# A nanobody against a Lachnospiraceae DUF6935 protein

The target is a DUF6935 domain-containing protein from an unclassified member of the Lachnospiraceae, and the sequence used may represent just one of its domains.

Target: MSAYTFDKLPSTVEEFKACPYLDLKDAHNTFAMFIVALEIFVQNQEAGIECINILRGPVPMSPMDVSFLKERLSDKKYLPMVYLNGATPANNYTPSAPLTIVTKEDPAPQYAGGDNFRRVFVKQEGFDNPRYATFRSKGNDWFIYEYSGILMSVKTPAKEDPWS

The site combines strand residues, including Phe121 and Tyr132, with loop residues such as Pro107, Tyr111, Asn129 and Pro130. The binder is a 120-residue nanobody, and both chains are numbered sequentially, without an antibody numbering scheme.

Starting nanobody: QVQLQESGGGSVQAGGSLRLSCVASGSVSGILAMDWYRQAPGKQRELVAGISDSGRTYYGDFVKGRFTISRDNAKNTVYLQMDSLKPEDTAVYYCAALALASDWELTEYWGHGTQVTVSS

Predicted starting complex, target first:
């Protein structure tokens, strides 16, 4: 388990690059910074793409990868906040202070796909089953490799739910 | 709870082929992997093949390219295509699923097994 706390999330490319958690030698760090990069993306797509490409390393997003992000996030701009502690459907995904991202160890690492692959798991109130992203190593760095599961639908926030 | 149902076992001559199926039902959304294991009398159960929820496949060393695992997500079904069968492949073949619950508990679910018999 790892925890990443912020008084305020990095909101620009410059702030992202200066974040002390941006240390790719640990896939958990890469995961936490991916959540930060998604929040930057929903606020400024160009800035978010640049941040995500830092985390992707040798394989920057193709136009198809960018289109997938836009499709998944266009009507769910709250999605990055789902991954912060205290964010629930009932409070419209408003996280608790201090802003905290919590990552969990892979409970079944034999299924990660080999020595140069790792998974980082997460569970928050917005979804029922733990989710993960996959990371691929190059040298000592762990780059984000597969993250479609992080972009899956979540429970509708109360203000958008006509049945709430 | 996950329920697993194997099918497709039977008897074949050496060099023949069989295709095993395993259908998962119940709480399938938490499944991280589905595997085939086998157990011959007097031997320990051993991994034959597996497929993760992301589609990555893995095989036991003894398989040596003779078996292929695949998945049909729409039917919650995994398949094991078994080619170039040898008498040494005679065993009960079990489908297994590893599921991760919302409370982080890992549970292994097992099918009842299907007999594969390869005669020389």
């Amino acid at each position: 388990m790892s925890a990443y706390t912020f008084d305020k999330l990095p909101s620009t490319v410059e702030e992202f690059k200066a974040c002390p958690y941006l240390d790719l030698k640990d896939a958990h760090n890469t995961f936490a910074m991916f959540i930060v990069a998604l929040e930057i993306f929903v606020q400024n797509q160009e800035a978010g793409i640049e941040c995500i490409n830092i985390l992707r390393g040798p394989v920057p997003m193709s136009p198809m990868d960018v289109s997938f992000l836009k499709e998944r996030l266009s009507d769910k701009k709250y999605l990055p906040m789902v991954y912060l502690n205290g964010a629930t459907p009932a409070n419209n995904y408003t996280p608790s202070a201090p802003l905290t991202i919590v990552t969990k160890e892979d409970p079944a690492p034999q299924y990660a796909g080999g020595d140069n692959f790792r998974r980082v798991f997460v569970k928050q109130e917005g979804f029922d089953n733990p989710r993960y992203a996959t990371f691929r190593s190059k040298g000592n760095d762990w780059f984000i490799y597969e993250y479609s599961g992080i972009l899956m639908s979540v429970k509708t926030p109360a203000k958008e739910d006509p049945w709430s | 709870q996950v329920q697993l149902q194997e099918s497709g076992g039977g008897s074949v001559q050496a060099g023949g082929s069989l295709r095993l199926s395993c259908v998962a039902s119940g709480s399938v959304s938490g499944i991280l992997a589905m595997d085939w294991y086998r157990q011959a009398p007097g031997k320990q159960r051993e991994l034959v093949a597996g497929i993760s929820d992301s589609g990555r496949t893995y095989y036991g060393d003894f398989v040596k390219g003779r078996f292929t695992i695949s998945r049909d997500n729409a039917k919650n079904t995994v398949y094991l295509q078994m080619d170039s069968l040898k008498p040494e492949d005679t065993a009960v073949y079990y489908c297994a699923a590893l599921a991760l619950a919302s409370d982080w508990e890992l549970t292994e679910y097992w099918g009842h097994g299907t007999q594969v018999t390869v005669s020389s």

All structures here are models of the complex, and all binding outcomes are predicted from them without experimental measurement. Each mutant is built on, and compared with, the best design so far, called the parent.

## CDR1 and CDR2 over Phe121 and Tyr111

The first mutant combines Leu32 to Phe, Ala33 to Leu and Arg56 to Gln, and is predicted to be strongly deleterious. In the parent, CDR1 residues Leu32 and Ala33 rest on the target's Phe121 and Tyr111, respectively. Arg56, in CDR2, hydrogen-bonds to the target's Ala112 backbone and lies against its Gly113 and Phe117. The mutant cannot be placed reliably. Enlarging two contact residues may crowd the interface, but no single substitution can be blamed.

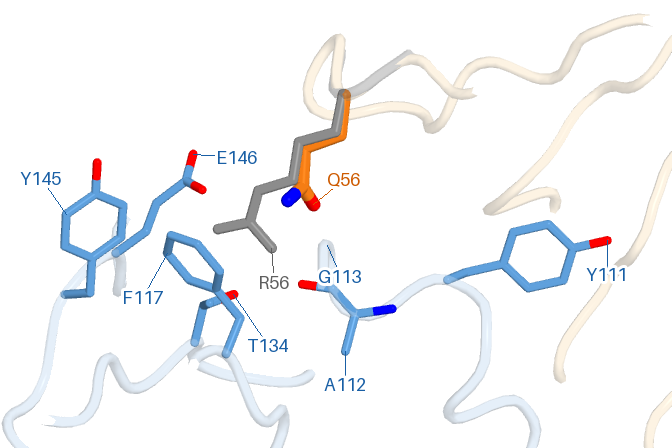
Arg56 to Gln, laid onto the parent's pose near target Ala112, Gly113 and Phe117, with the old side chain gray, the new one orange and target residues blue. These views use one predicted model apiece and draw its polar contacts as dashes; some don't hold up in repeat predictions, and the text doesn't count them.

## The edges of CDR3

Leu106 to Val gives a poorer predicted binder. The leucine lies against the target's Pro107, whereas the valine mutant has no dependable pose. A shorter, β-branched side chain may fail to reach the proline.

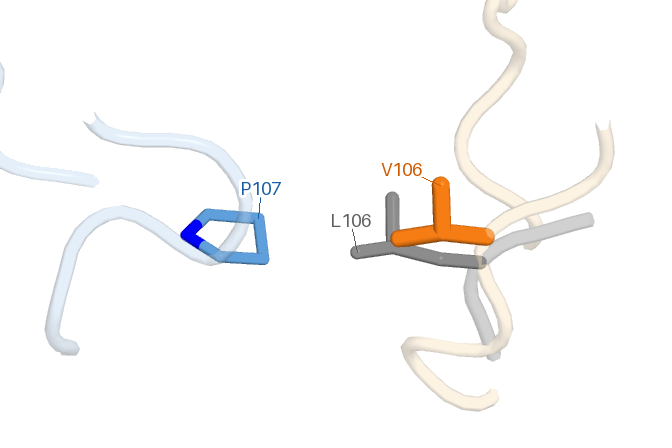
Leu106 to Val beside target Pro107.

Ala101 to Lys is disfavored by the calculation. Alanine only grazes the target's Pro130, and lysine merely brushes that residue and its neighbor Asn129. Such faint contacts do not explain the loss, and the starting design remains the parent.

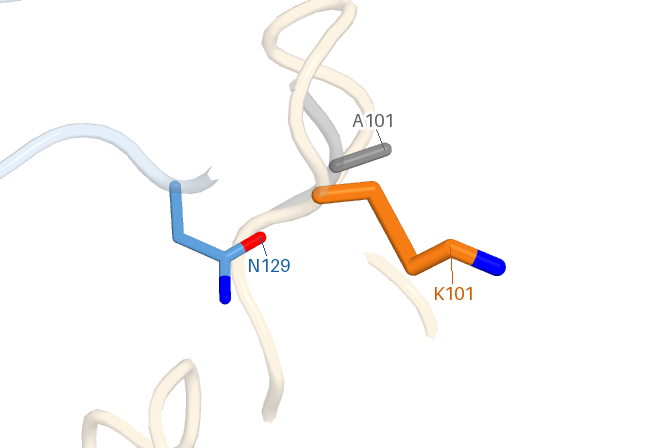
Ala101 to Lys near target Asn129.

## The Tyr111 loop and the Asn129 margin

Arg56 to Phe is predicted to be highly beneficial. The arginine's contacts with target Ala112 and Phe117 disappear, and the ring settles against Tyr111 and Gly113. A flat, nonpolar side chain plausibly suits this surface, since glycine leaves the backbone open to close approach. Elsewhere, binder Ser54 gains packing and a backbone hydrogen bond with target Tyr132, and the backbone of binder Leu100 bonds to target Asn129, although binder Asp35 loses its hydrogen bond to Tyr111. This mutant becomes the parent.

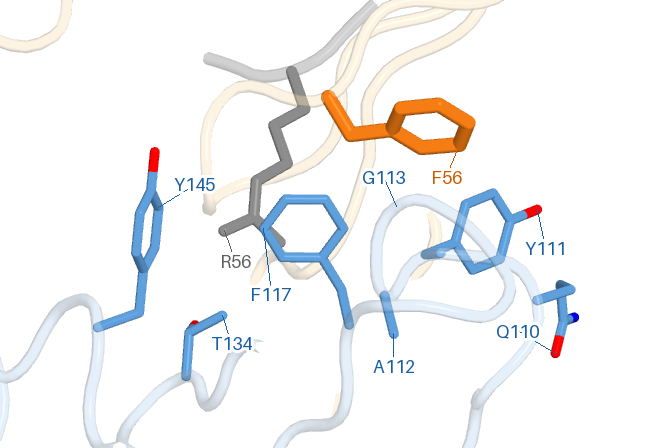
Arg56 to Phe among target Tyr111, Ala112, Gly113 and Phe117.

Phe56 to Met is inferior by the score. Methionine still meets the target's Tyr111 and Gly113, but binder Ser54 no longer packs against target Tyr132. Hydrophobicity alone seems insufficient here, and a rigid ring may seat CDR2 better than a flexible chain.

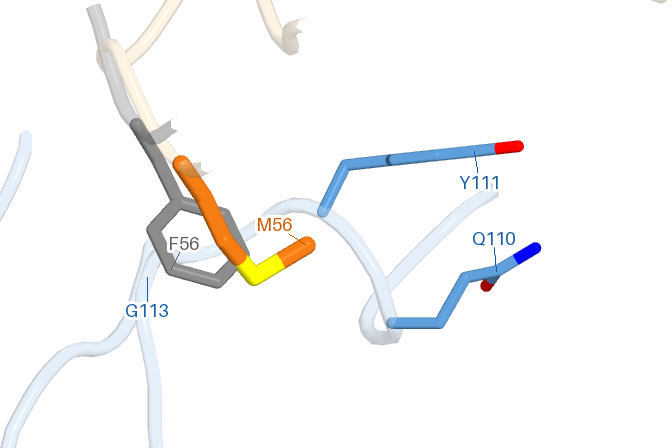
Phe56 to Met beside target Tyr111 and Gly113.

Ala101 to Arg is predicted to be deleterious. Both residues only skim the target's Asn129 and Pro130, yet the mutant loses the contacts that binder Ser54 and Leu100 had gained with Tyr132 and Asn129. Together with the lysine result, this suggests that a long, positively charged side chain is unwelcome here.

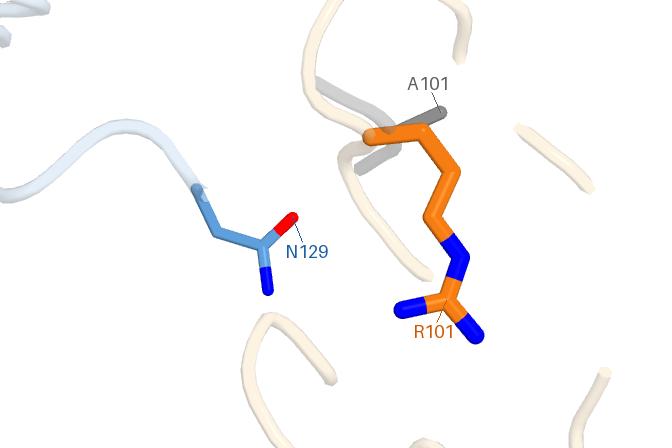
Ala101 to Arg near target Asn129.

Asp35 to Tyr yields a much poorer predicted binder. This CDR1 aspartate has only marginal contact with the target's Tyr111 in the parent, but with tyrosine in its place the pose becomes uncertain. There may simply be no room for a large ring.

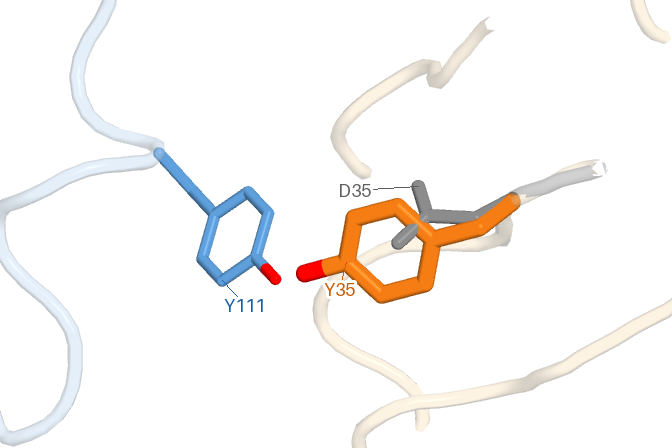
Asp35 to Tyr, laid onto the parent's pose beside target Tyr111.

Tyr58 to Leu, in CDR2, is favored by the calculation. Both side chains lean on the target's Tyr111, so the main contact changes lie elsewhere. Binder Asp35 recovers its hydrogen bond to Tyr111 and binder Asp53 forms a salt bridge with target Arg119, while the Ser54 contacts with Tyr132 and the Leu100 bond to Asn129 are lost. The smaller residue may allow a shift that serves both aspartates. Leu58 is carried forward alongside Phe56.

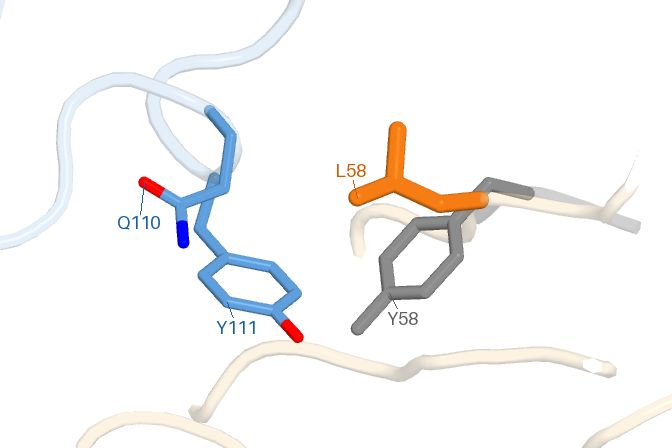
Tyr58 to Leu beside target Gln110 and Tyr111.

Phe56 to Tyr is predicted to be neutral. Tyrosine covers the target's Tyr111 and Gly113 as phenylalanine does, and its hydroxyl adds no hydrogen bond. The ring appears to be what matters, and the parent keeps Phe56.

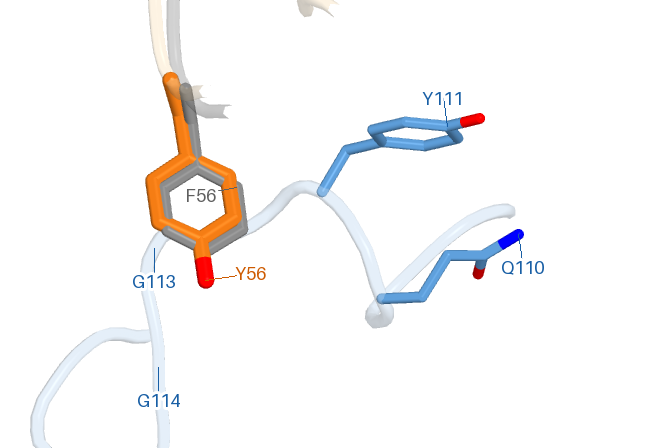
Phe56 to Tyr beside target Tyr111 and Gly113.

## The Phe121 patch and neighboring polar contacts

Trp104 to Arg, in CDR3, is far inferior by the score. The tryptophan spreads across the target's Lys104, Phe121, Val122, Lys123 and Pro130, whereas arginine finds no lasting partner. The broad indole probably suits both the nonpolar residues and the aliphatic stems of the lysines, whose charges could repel an arginine.

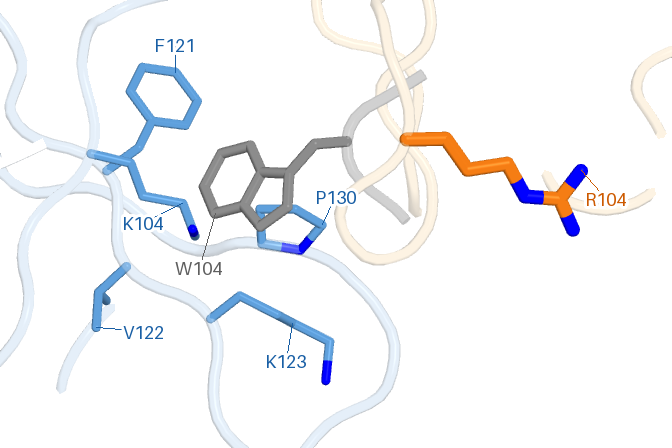
Trp104 to Arg among target Lys104, Phe121, Val122, Lys123 and Pro130.

Ser29 to Leu, in CDR1, leaves predicted binding essentially unchanged. Serine hydrogen-bonds to the target's Asn129, while leucine makes only glancing contact with it. That bond seems to contribute little, perhaps because water competes for it. The parent retains Ser29.

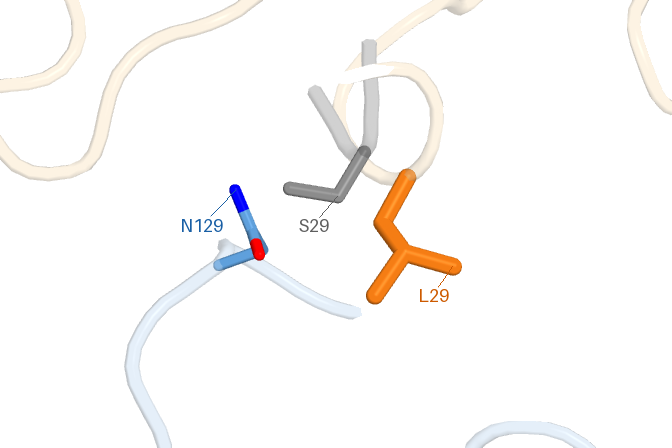
Ser29 to Leu beside target Asn129.

The mutant carrying Gly30 to Ala, Asp53 to Asn and Phe56 to Glu is heavily disfavored by the calculation. Binder position 30 stays at the fringe of target Asn129. Asn53 keeps neither the salt bridge to target Arg119 nor the hydrogen bond and packing with Tyr132, and Glu56 retains target Gly113 but loses Tyr111. Binder Trp104 also slips from target Val122, while binder Ser29 gains a backbone bond to Asn129. Removing the charge at 53 and the ring at 56 are both plausible causes, but their effects cannot be separated.

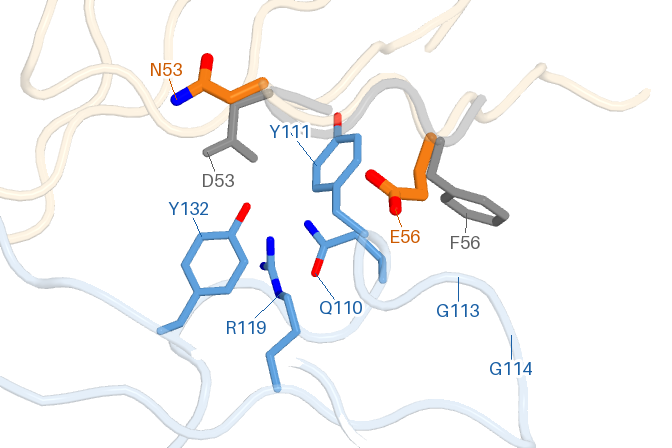
Phe56 to Glu and Asp53 to Asn, with target Tyr111, Gly113, Arg119 and Tyr132.

## Around Pro107 and Pro130

Together, Ser52 to Gly, Ala101 to Leu and Leu106 to Tyr give a better predicted binder. Gly52, in CDR2, gives up most of serine's contact with the target's Tyr111, and Leu101 has no persistent target contact. Tyr106, however, spans target Pro107 and Pro130, where leucine reached only the former. Binder Leu32 also gains Pro107, as binder Leu100 withdraws from Pro107 and Phe121. Aromatic rings often stack well on proline, which makes Tyr106 an attractive explanation, though it is not tested alone. All three substitutions pass into the parent.

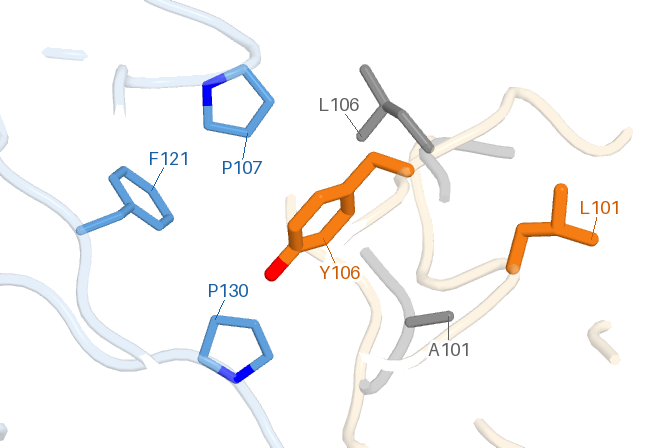
Leu106 to Tyr and Ala101 to Leu, with target Pro107, Phe121 and Pro130.

The combination of Ser29 to Tyr, Trp104 to Phe and Tyr106 to Lys is predicted to be deleterious. Tyr29 replaces hydrogen bonding to the target's Asn129 with packing. Phe104 keeps most of the tryptophan's footprint but misses target Val122, and Lys106 trades contact with both target prolines for a hydrogen bond to the Pro107 backbone. Binder Leu100 returns to Pro107 and Phe121, while binder Leu32 leaves Pro107. Reduced aromatic coverage by CDR3 could account for the result, but the individual contributions are unknown.

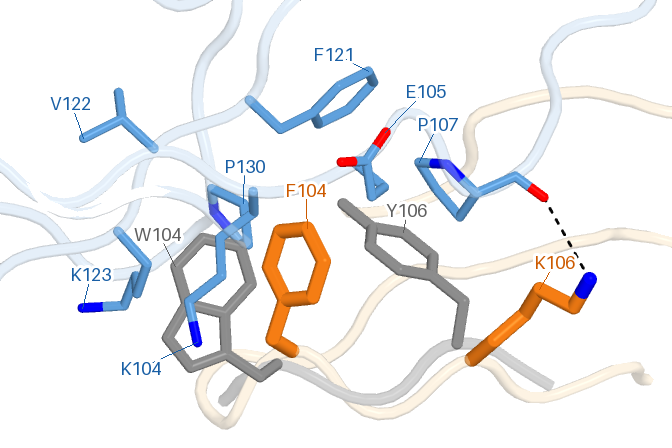
Trp104 to Phe and Tyr106 to Lys, with target Pro107, Phe121, Val122 and Pro130.

## Arg119 and Tyr132

Asp53 to Leu is inferior by the score. The aspartate pairs with the target's Arg119 and both hydrogen-bonds to and rests against its Tyr132. Leucine, similar in size but nonpolar, keeps only a faint contact with Tyr132. This single substitution suggests that the carboxylate itself is valuable.

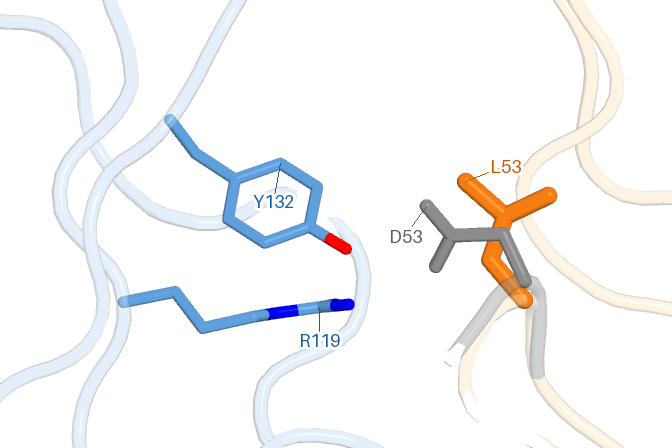
Asp53 to Leu beside target Arg119 and Tyr132.

## What the target asks of a binder

The best design carries Ser52 to Gly, Arg56 to Phe, Tyr58 to Leu, Ala101 to Leu and Leu106 to Tyr. It is a far better predicted binder than the starting nanobody, and its interface is modeled with confidence.

Final nanobody: QVQLQESGGGSVQAGGSLRLSCVASGSVSGILAMDWYRQAPGKQRELVAGIGDSGFTLYGDFVKGRFTISRDNAKNTVYLQMDSLKPEDTAVYYCAALALLSDWEYTEYWGHGTQVTVSS

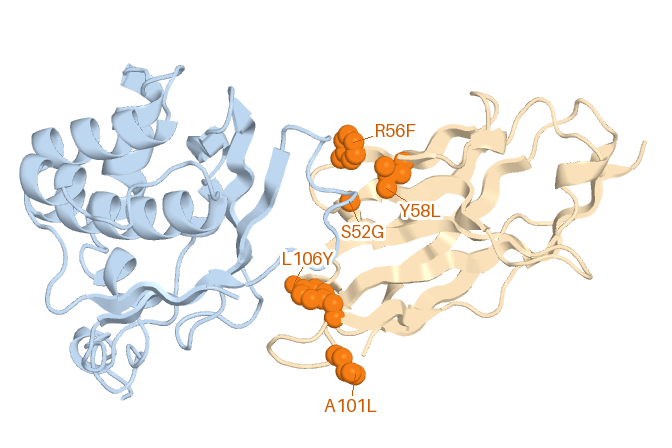
The final complex, with the target pale blue, the binder pale orange and the side chains that differ from the start shown as orange spheres.

The predictions favor aromatic side chains at the main packing positions. Binder position 104 is best served by tryptophan over the target's Phe121 patch, and position 56 by phenylalanine or tyrosine against target Tyr111 and Gly113. Leucine is preferred to tyrosine at binder position 58, beside the same loop. Tyrosine at 106 bridges the target's prolines, although its support comes only from combined substitutions.

Among the polar contacts, the calculations favor keeping binder Asp53 opposite target Arg119 and Tyr132, and Asp35 beside target Tyr111, whereas Ser29 can give way to leucine. They argue against a bulky ring at binder position 35, methionine at 56, leucine at 53, valine at 106, lysine or arginine at 101, and above all arginine in place of the tryptophan at 104, a loss comparable in kind to the large one predicted for tyrosine at 35.